Editing an antibody against CdhR

The target was the HTH-type transcriptional regulator CdhR, with this sequence: MSPAADEDRLRDLAALRKVRDRIDRDYAQPLDVEALAAGVHMSAGHLSRQFKLVYGEPPYSYLMTRRIERAMALLRRGDVSVTEACFAVGFQSLGTFSTRFSELVGVSPSRYRADPGLGPGVPSWIEKQATRPIRNREAPTEPPA

The starting antibody Fv, numbered sequentially along each chain, was: VH: EVQLQQSGPELVQPGASVKISCKTSGYNFTDYAMHWVKQSHGKSLEWIGGIWPSPDKISYKQSFKDKATLTVDKSSSTAYMELNSLTSEDSAVYYCATRSLLYWGQGTLVTVSA VL: DILLTQSPAILSVSPGERVSFSCRASQSVDIDLHWFQQRINGSPRLLIEYASKSLSGIPSRFSGSGSGTDFTLTINSVESEDIADYYCQQGSNLPLTFGSGTKLEIK

A model of the two together, with the target as the first chain:
């Protein structure tokens, strides 16, 4: 790469790190991808593609994973309700929160609150769930029972 | 020990406003939501709304959205509910409750004379 | 809004009897259903959270069961101090809602 292209790539990587750090700090606040991209001199589309290449998921998906991880920690405390966890991590709707939580964690927020042992610890990112047992490399050599 | 102390009873005329206080102690006020609940005489409990201190969210039951205003004063660990444009239908006992509705205030009787 | 229907409106029993309170939700609330006791002139008191989980300090004669839409609170041997109104409450959806209540009377 030319010296100018190297310098541009380094600026992009620094910009992506700033966006990640902003999401990690402010996960409970609404995400505005256009505003985040403008703040680092990128289009929203460019930010999303580059963020996915570097961090493995687009910014919105990264935000949802952070929110659900924090919600699990809150619910494990045993002294906060599902509504408290939901709003504390930045969801605006209990219905959306419950759906996303169940998709990522495998149990409802209320069941997890009542018995945290029912869910996995911290779920892996949603892409890992998409690569579940239908992959040829991981497919069992034996038929399902 | 967690305590929620509400302001005393109110006797008011139709069209007036009232502001009920709920002073808290014995827990970290900003860690938990404060809920407000109405109970008309001889009737069930009705959730008015809640104020979640992180990230400063307020949610109202739709029927109370233009009736009630929820606020907090973090420096005094006190929650407030203001009821405006009072009618006889607003006569009730009003409760504050926190920590997943585990701790309740003693209730504040509001009587709107017709 | 999720409607919680409690039945019966009044239960009248003798001391020592087993009594059950019914709560039915208009749509599934999973296990996000909670039970409260309210004695005359008192504030509501949380007895059971998440359908079946008793709070600290609640007498062991109180138990809860159910999931989805049908829930039951049971007192396995009623005592005179149990005279109160009993409410179910769901936390699955906003607005939070309460049932209409069941009054427990002792004969």
């Amino acid at each position: 790469m030319s010296p100018a292209a190297d310098e541009d790539r380094l600026r992009d990587l620094a910009a992506l790190r700033k966006v990640r750090d902003r999401i990690d700090r402010d996960y409970a606040q609404p995400l505005d991808v256009e505003a985040l991209a403008a703040g680092v001199h990128m289009s929203a589309g460019h930010l999303s593609r580059q963020f996915k290449l570097v961090y493995g998921e687009p910014p919105y998906s990264y935000l949802m994973t952070r929110r659900i991880e924090r919600a699990m920690a809150l619910l494990r405390r045993g002294d906060v309700s599902v509504t408290e966890a939901c709003f504390a991590v930045g969801f605006q709707s209990l219905g959306t929160f419950s759906t996303r939580f169940s998709e990522l964690v495998g149990v409802s927020p209320s069941r997890y609150r009542a018995d945290p042992g029912l869910g996995p610890g911290v779920p892996s990112w949603i892409e890992k769930q998409a690569t579940r047992p239908i992959r040829n490399r991981e497919a069992p050599t034996e038929p399902p029972a | 020990e967690v305590q929620l102390q509400q302001s005393g009873p109110e006797l008011v005329q139709p069209g007036a406003s009232v502001k009920i206080s709920c002073k808290t102690s014995g827990y970290n006020f900003t860690d938990y939501a404060m809920h407000w609940v109405k109970q008309s005489h001889g009737k069930s409990l009705e959730w008015i709304g809640g104020i979640w201190p992180s990230p400063d969210k307020i949610s109202y039951k739709q029927s109370f959205k233009d009736k009630a205003t929820l606020t907090v004063d973090k420096s005094s660990s006190t929650a407030y509910m203001e009821l405006n444009s009072l009618t006889s239908e607003d006569s009730a006992v009003y409760y504050c409750a926190t920590r997943s509705l585990l701790y309740w205030g003693q209730g504040t009787l509001v009587t709107v004379s017709a | 809004d999720i409607l919680l229907t409690q039945s019966p409106a009044i239960l009248s029993v003798s001391p020592g009897e087993r009594v059950s309170f019914s709560c039915r939700a208009s749509q599934s609330v999973d296990i996000d259903l909670h039970w409260f006791q309210q004695r005359i002139n008192g504030s509501p008191r949380l007895l059971i959270e998440y359908a079946s989980k008793s709070l600290s300090g609640i007498p062991s004669r109180f138990s809860g069961s159910g999931s989805g839409t049908d829930f039951t609170l049971t007192i396995n041997s009623v005592e005179s101090e149990d005279i109160a109104d009993y409410y179910c409450q769901q936390g699955s959806n906003l607005p939070l809602t309460f049932g209409s209540g069941t009054k427990l009377e002792i004969k």

Every structure and outcome here came from a prediction model, not from measurement, and real binding may differ.

We began with S to H at position H:100 and I to G at position L:31 (H: and L: mark the antibody's heavy and light chains, and target residues have no prefix). Under these edits, predicted affinity moved sharply downward. H:S100 had hydrogen bonded to the backbone of S81, and L:I31 had rested against S110 and R111. The variant could not be placed reliably, so crowding by histidine and lost surface at glycine were only possible causes. The starting design remained the template, our best so far.

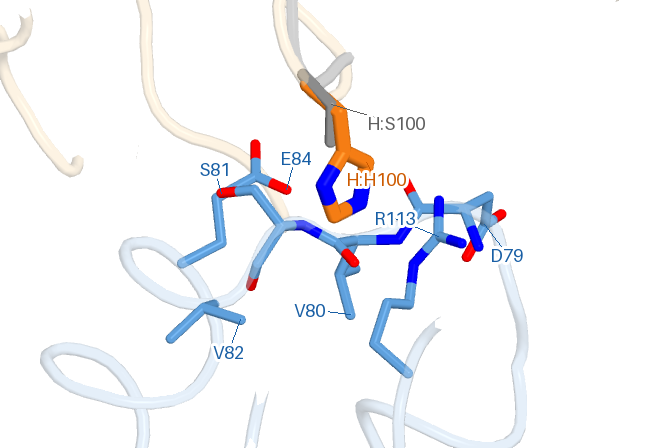
S to H at H:100 is overlaid on the template's pose near S81 and E84, with the old side chain gray, the new one orange and target residues blue. In every panel, a dashed line is a polar contact in that particular model; the description keeps to bonds found in a majority of the models.

Next came P to T at position H:55 and D to N at position L:30. In the model, the pair appeared to compromise binding severely. H:P55 had touched A88, while L:D30 had hydrogen bonded to S108 and S110 and formed a salt bridge with R111. Asparagine cannot supply that charge, which may have mattered, but no dependable pose emerged.

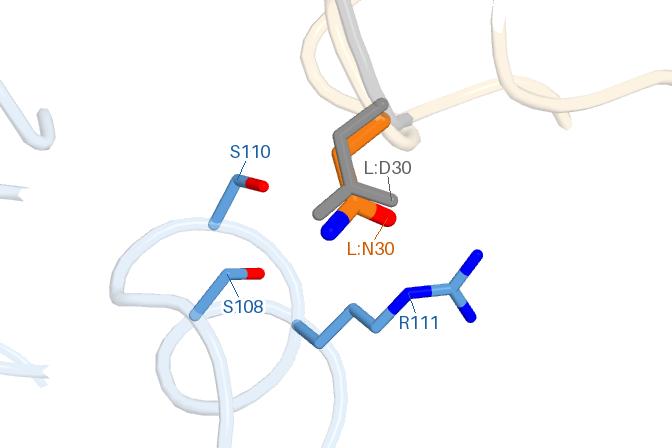
D to N at L:30 is overlaid on the template's pose beside S108, S110 and R111.

We then tried Y to W at position H:32 and R to Y at position H:99. These changes greatly decreased the binder's computed affinity. H:Y32 had hydrogen bonded to R77 and D79, and H:R99 had formed a salt bridge with D79. The new placement was uncertain, but removing both a hydroxyl and a positive charge plausibly left that acidic loop poorly matched.

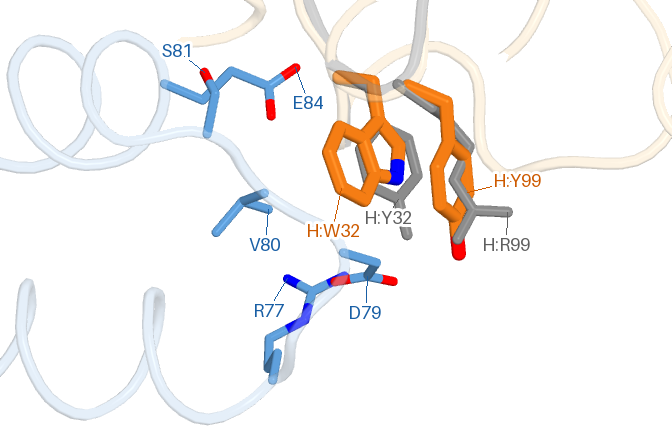
Y to W at H:32 and R to Y at H:99 are overlaid on the template's pose near R77, D79 and V80.

Another variant combined Y to H at position L:50 with S to G at position L:92. Its predicted affinity was far lower than the template's. The L:Y50 ring had lain against V82, S110, R113 and A114, whereas L:S92 only grazed target L94. A smaller, more polar histidine might cover that patch poorly, though the model gave no trustworthy complex to check.

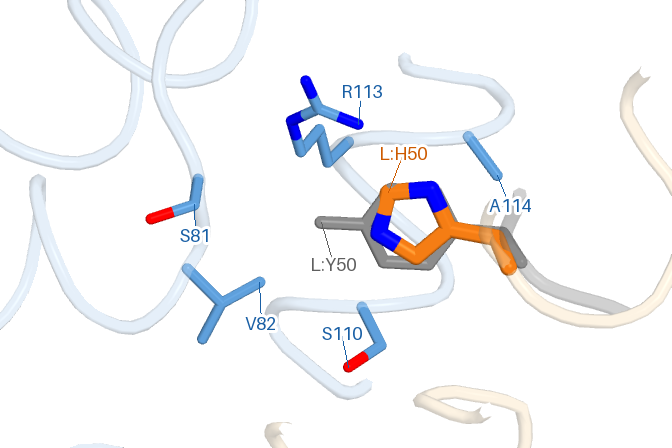
Y to H at L:50 is shown with V82, S110, R113 and A114.

With K to Y at position H:57 and L to G at position L:94, expected affinity fell steeply. Both original side chains had leaned on F87, with H:K57 also hydrogen bonding to Q92 and L:L94 touching the target's own L94. Glycine may have stripped cover from this hydrophobic patch, but the binding geometry was unresolved.

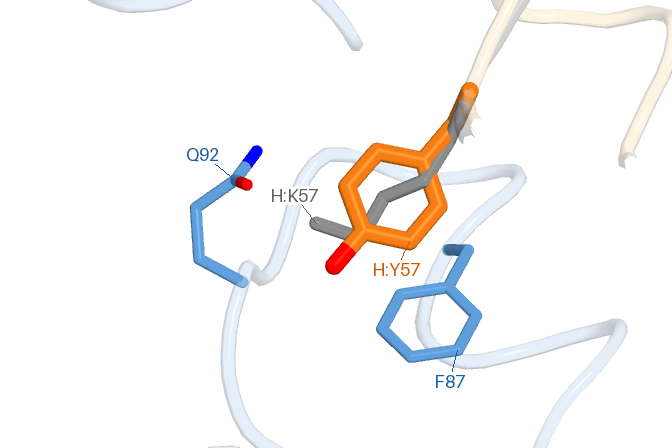
K to Y at H:57 is overlaid on the template's pose beside F87 and Q92.

We moved to I to N at position L:31 and K to Y at position L:53. The prediction was that they compromised binding. L:K53 had sat near R113, so tyrosine removed a pairing of like charges, while asparagine made L:31 polar where it had met S110 and R111. With no reliable pose, we could not separate those effects. The template was still the starting design.

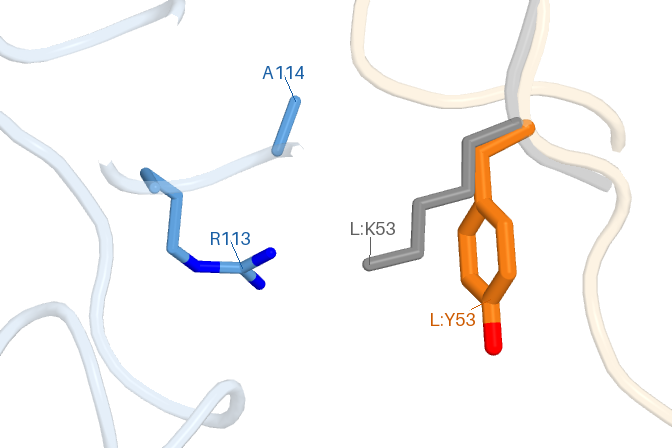
K to Y at L:53 is overlaid on the template's pose near R113 and A114.

Then came W to F at position H:52 and D to N at position L:32. Together they greatly increased the binder's predicted affinity. The smaller ring of H:F52 kept tryptophan's contacts with T83, E84 and F87, and L:N32 hydrogen bonded to S110, which aspartate had simply rested against. An amide can donate a hydrogen bond as well as accept one, which may have helped, though neither edit was tested alone. This variant became the template.

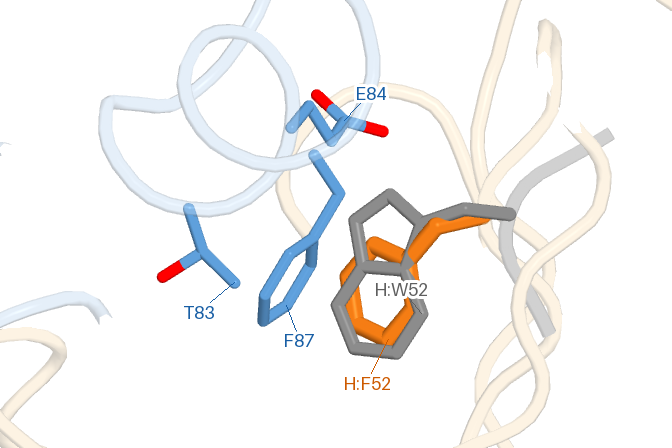
W to F at H:52 is shown against T83, E84 and F87.

On that background we made P to A at position H:55 and L to Y at position L:94. Modelled affinity was lower than the template's. H:P55 had touched A28 in this template, and alanine met F87 instead. L:Y94 kept F87 and reached T83, but lost target L94. Giving up that leucine pairing, or proline's rigidity, might explain why we kept neither edit.

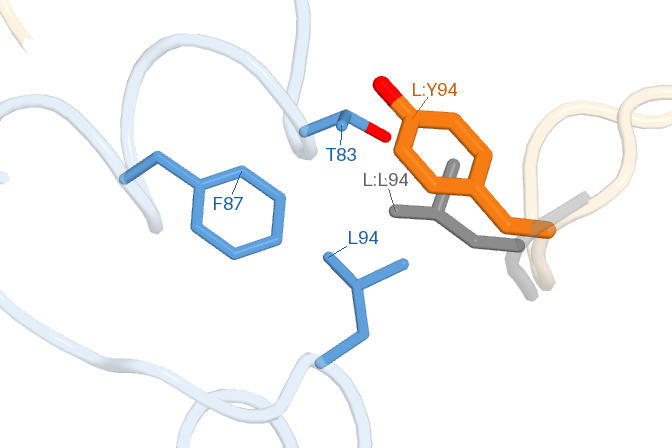
L to Y at L:94 is shown with target T83, F87 and L94.

Under S to L at position H:54 and I to T at position L:31, computed affinity dropped a long way. H:S54 had only brushed F87 and A88, and the model found no convincing placement for the variant. Leucine may have lacked room there, or threonine may have been too polar to replace isoleucine against S110 and R111.

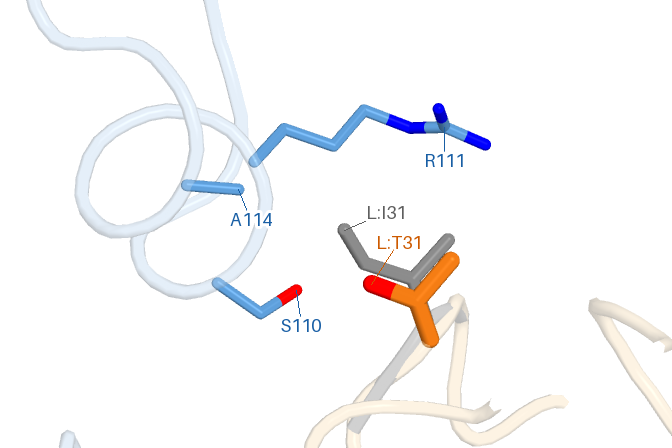
I to T at L:31 is shown with S110, R111 and A114.

We next paired N to Y at position L:32 with N to F at position L:93. These appeared, in the prediction, to damage binding badly. L:N32 had supplied the hydrogen bond to S110, and L:N93 had been at the fringe of target L94. Two aromatic rings may have been too bulky for those places, although the pose was too uncertain to show it.

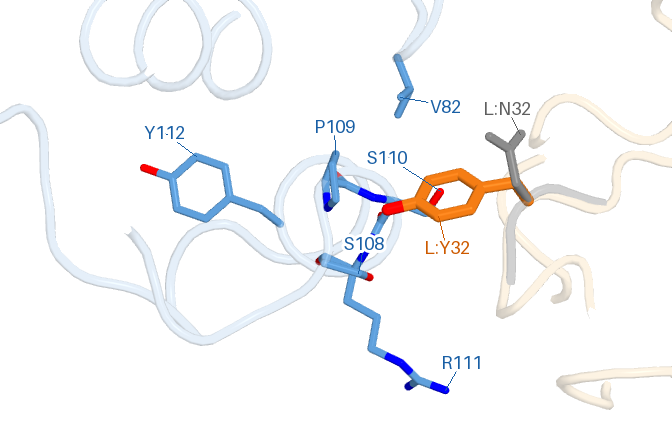
N to Y at L:32 is overlaid on the template's pose near V82, S110 and R111.

The following edits were F to V at position H:52 and R to K at position H:99. They decreased the binder's expected affinity by a large margin. H:K99 preserved the salt bridge to D79, and the backbone of H:S100 gained a hydrogen bond to E84. But H:V52 lost T83 and E84 and scarcely reached F87. I would suspect the missing ring, without clearing the lysine.

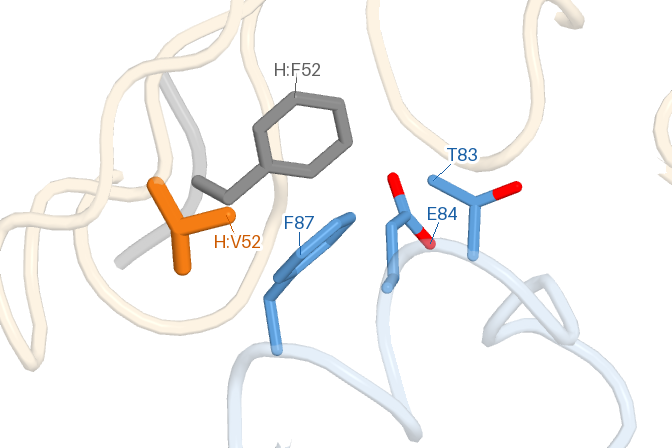
F to V at H:52 is shown with T83, E84 and F87.

Then we tried A to L at position H:33 and I to V at position L:31. This variant's predicted affinity was below the template's. H:L33 kept its backbone hydrogen bond to E84 and added contact with F87, while L:V31 still met S110 and R111. Elsewhere, H:Y32 traded V80 for E84, H:F52 lost T83, and L:N32 touched S110 without hydrogen bonding. The larger leucine may have displaced its heavy-chain neighbors.

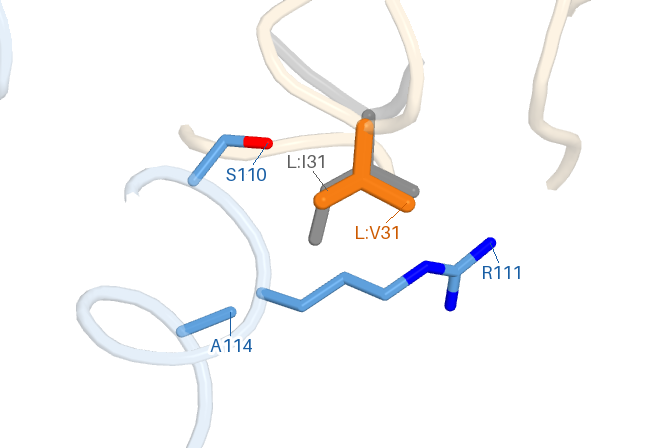
I to V at L:31 is shown beside S110, R111 and A114.

I to V at position L:31 returned, now with L to E at position L:96. Under this pair, computed affinity moved upward. Valine kept its contacts, and L:E96, like leucine before it, only skimmed T83. L:L94 gained T83, L:S92 hydrogen bonded to the backbone of A145, and L:N32 again exchanged its hydrogen bond for simple contact. The edited sites themselves offered little explanation, but the shared valine suggested that H:L33 had been the previous variant's liability. Both edits entered the template.

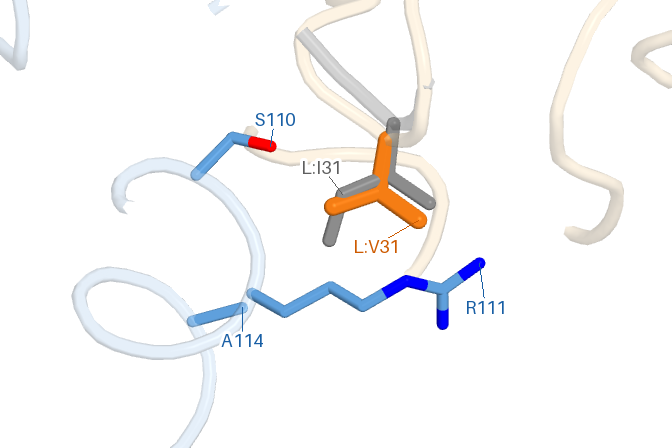
I to V at L:31 is shown with target residues S110, R111 and A114.

Next were K to F at position H:57 and K to M at position L:53. According to the model, they weakened binding. H:F57 touched Q92 as well as F87, and L:M53 met A114 with no charge to repel R113. New hydrogen bonds formed to T83 and E84, but L:Y50 lost A114, L:L94 lost T83, and L:S92 let go of A145. Those losses may have outweighed the gains, and the template stood.

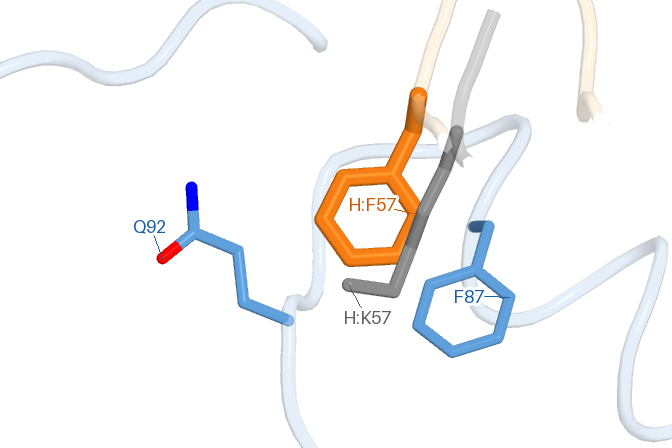
K to F at H:57 is shown with F87 and Q92.

We revisited N to Y at position L:32, this time with N to L at position L:93. The changes strongly decreased the binder's predicted affinity, and left its position on the target unsettled. L:N32 had rested on S110, with L:N93 just reaching target L94. The repeated result cast suspicion on tyrosine's bulk, but both variants had also made L:93 hydrophobic.

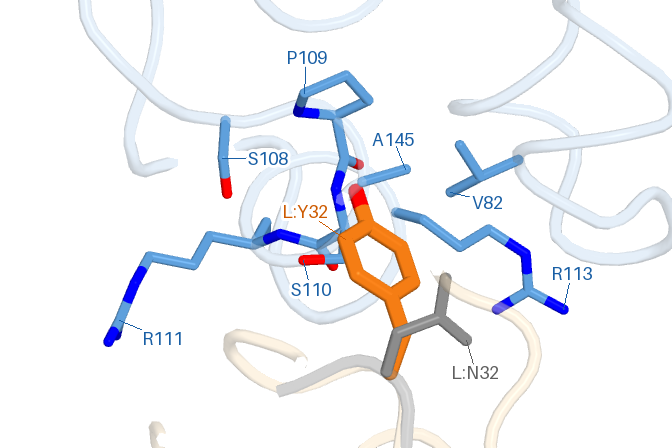
N to Y at L:32 is overlaid on the template's pose near V82, S110 and R113.

Then came K to I at position H:57 and S to N at position L:92. This variant's modelled affinity was higher than the template's. H:I57 lay against F87, as lysine had. L:N92 lost the hydrogen bond to A145 and only grazed target L94, and L:D30 lost its packing against R111 while keeping the salt bridge. The contacts did not explain the gain, though a compact, uncharged side chain may suit F87. We carried both edits forward.

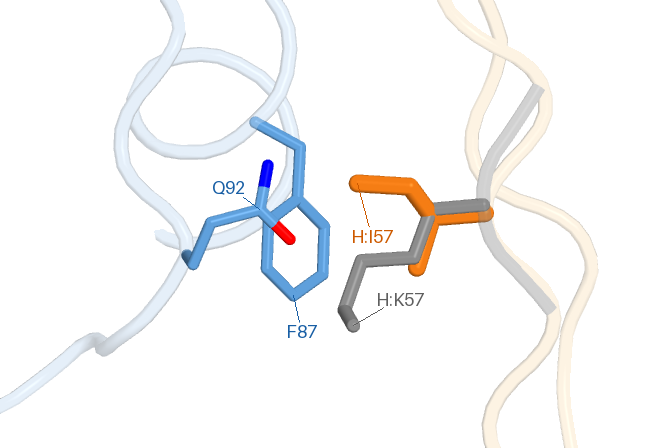
K to I at H:57 is shown with F87 and Q92.

With S to G at position H:100 and L to I at position L:55, predicted affinity hardly moved. Glycine gave up serine's hydrogen bonds to E84 and the S81 backbone, keeping only a faint touch on E84. Neither residue at L:55 had lasting contact with the target. Those hydrogen bonds therefore seemed dispensable here, and we kept the template.

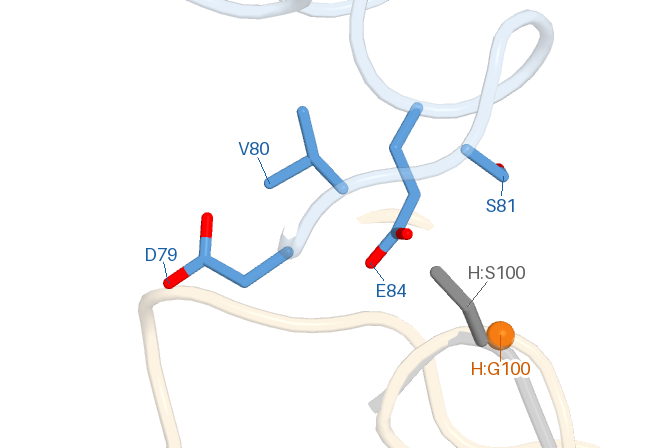
S to G at H:100 is shown near S81 and E84.

That template was the best design overall, with a confidently modelled interface and predicted binding far better than at the start. It carried H:F52, H:I57, L:V31, L:N32, L:N92 and L:E96.

Its sequence was: VH: EVQLQQSGPELVQPGASVKISCKTSGYNFTDYAMHWVKQSHGKSLEWIGGIFPSPDIISYKQSFKDKATLTVDKSSSTAYMELNSLTSEDSAVYYCATRSLLYWGQGTLVTVSA VL: DILLTQSPAILSVSPGERVSFSCRASQSVDVNLHWFQQRINGSPRLLIEYASKSLSGIPSRFSGSGSGTDFTLTINSVESEDIADYYCQQGNNLPETFGSGTKLEIK

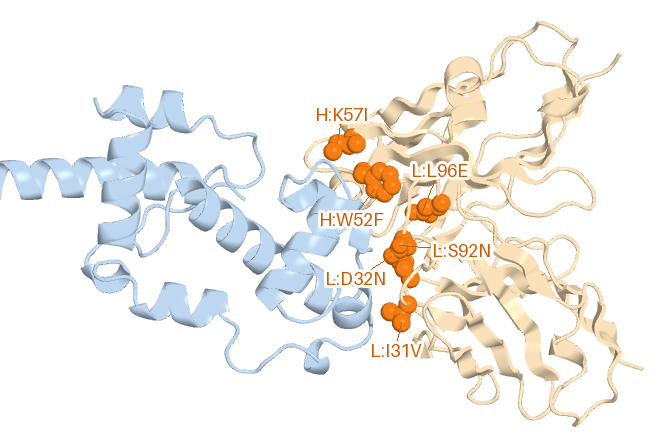
The final complex shows the target in pale blue, the binder in pale orange and the side chains changed from the start as orange spheres.

So what did this target want? Since edits always came in pairs, each preference was an inference. Around T83, E84 and F87, the predictions favored phenylalanine at H:52 and a small residue at H:33, with aliphatic H:I57 and L:L94 also covering F87. At the R77 to V80 stretch, they favored keeping the hydroxyl of H:Y32 and the positive charge of H:R99.

Around S108 to A114, the favored design offered the acids L:D30 and L:E49 to R111 and R113, a broad tyrosine ring at L:50, a branched hydrophobic residue at L:31 and a small neutral amide at L:32. The predictions went against variants with valine at H:52, aromatics at H:57 or L:32, or glycine or polar residues at L:31. Variants that removed the like charge at L:53 also fared worse. Above all, the model favored modestly sized side chains that preserved the existing packing and salt bridges.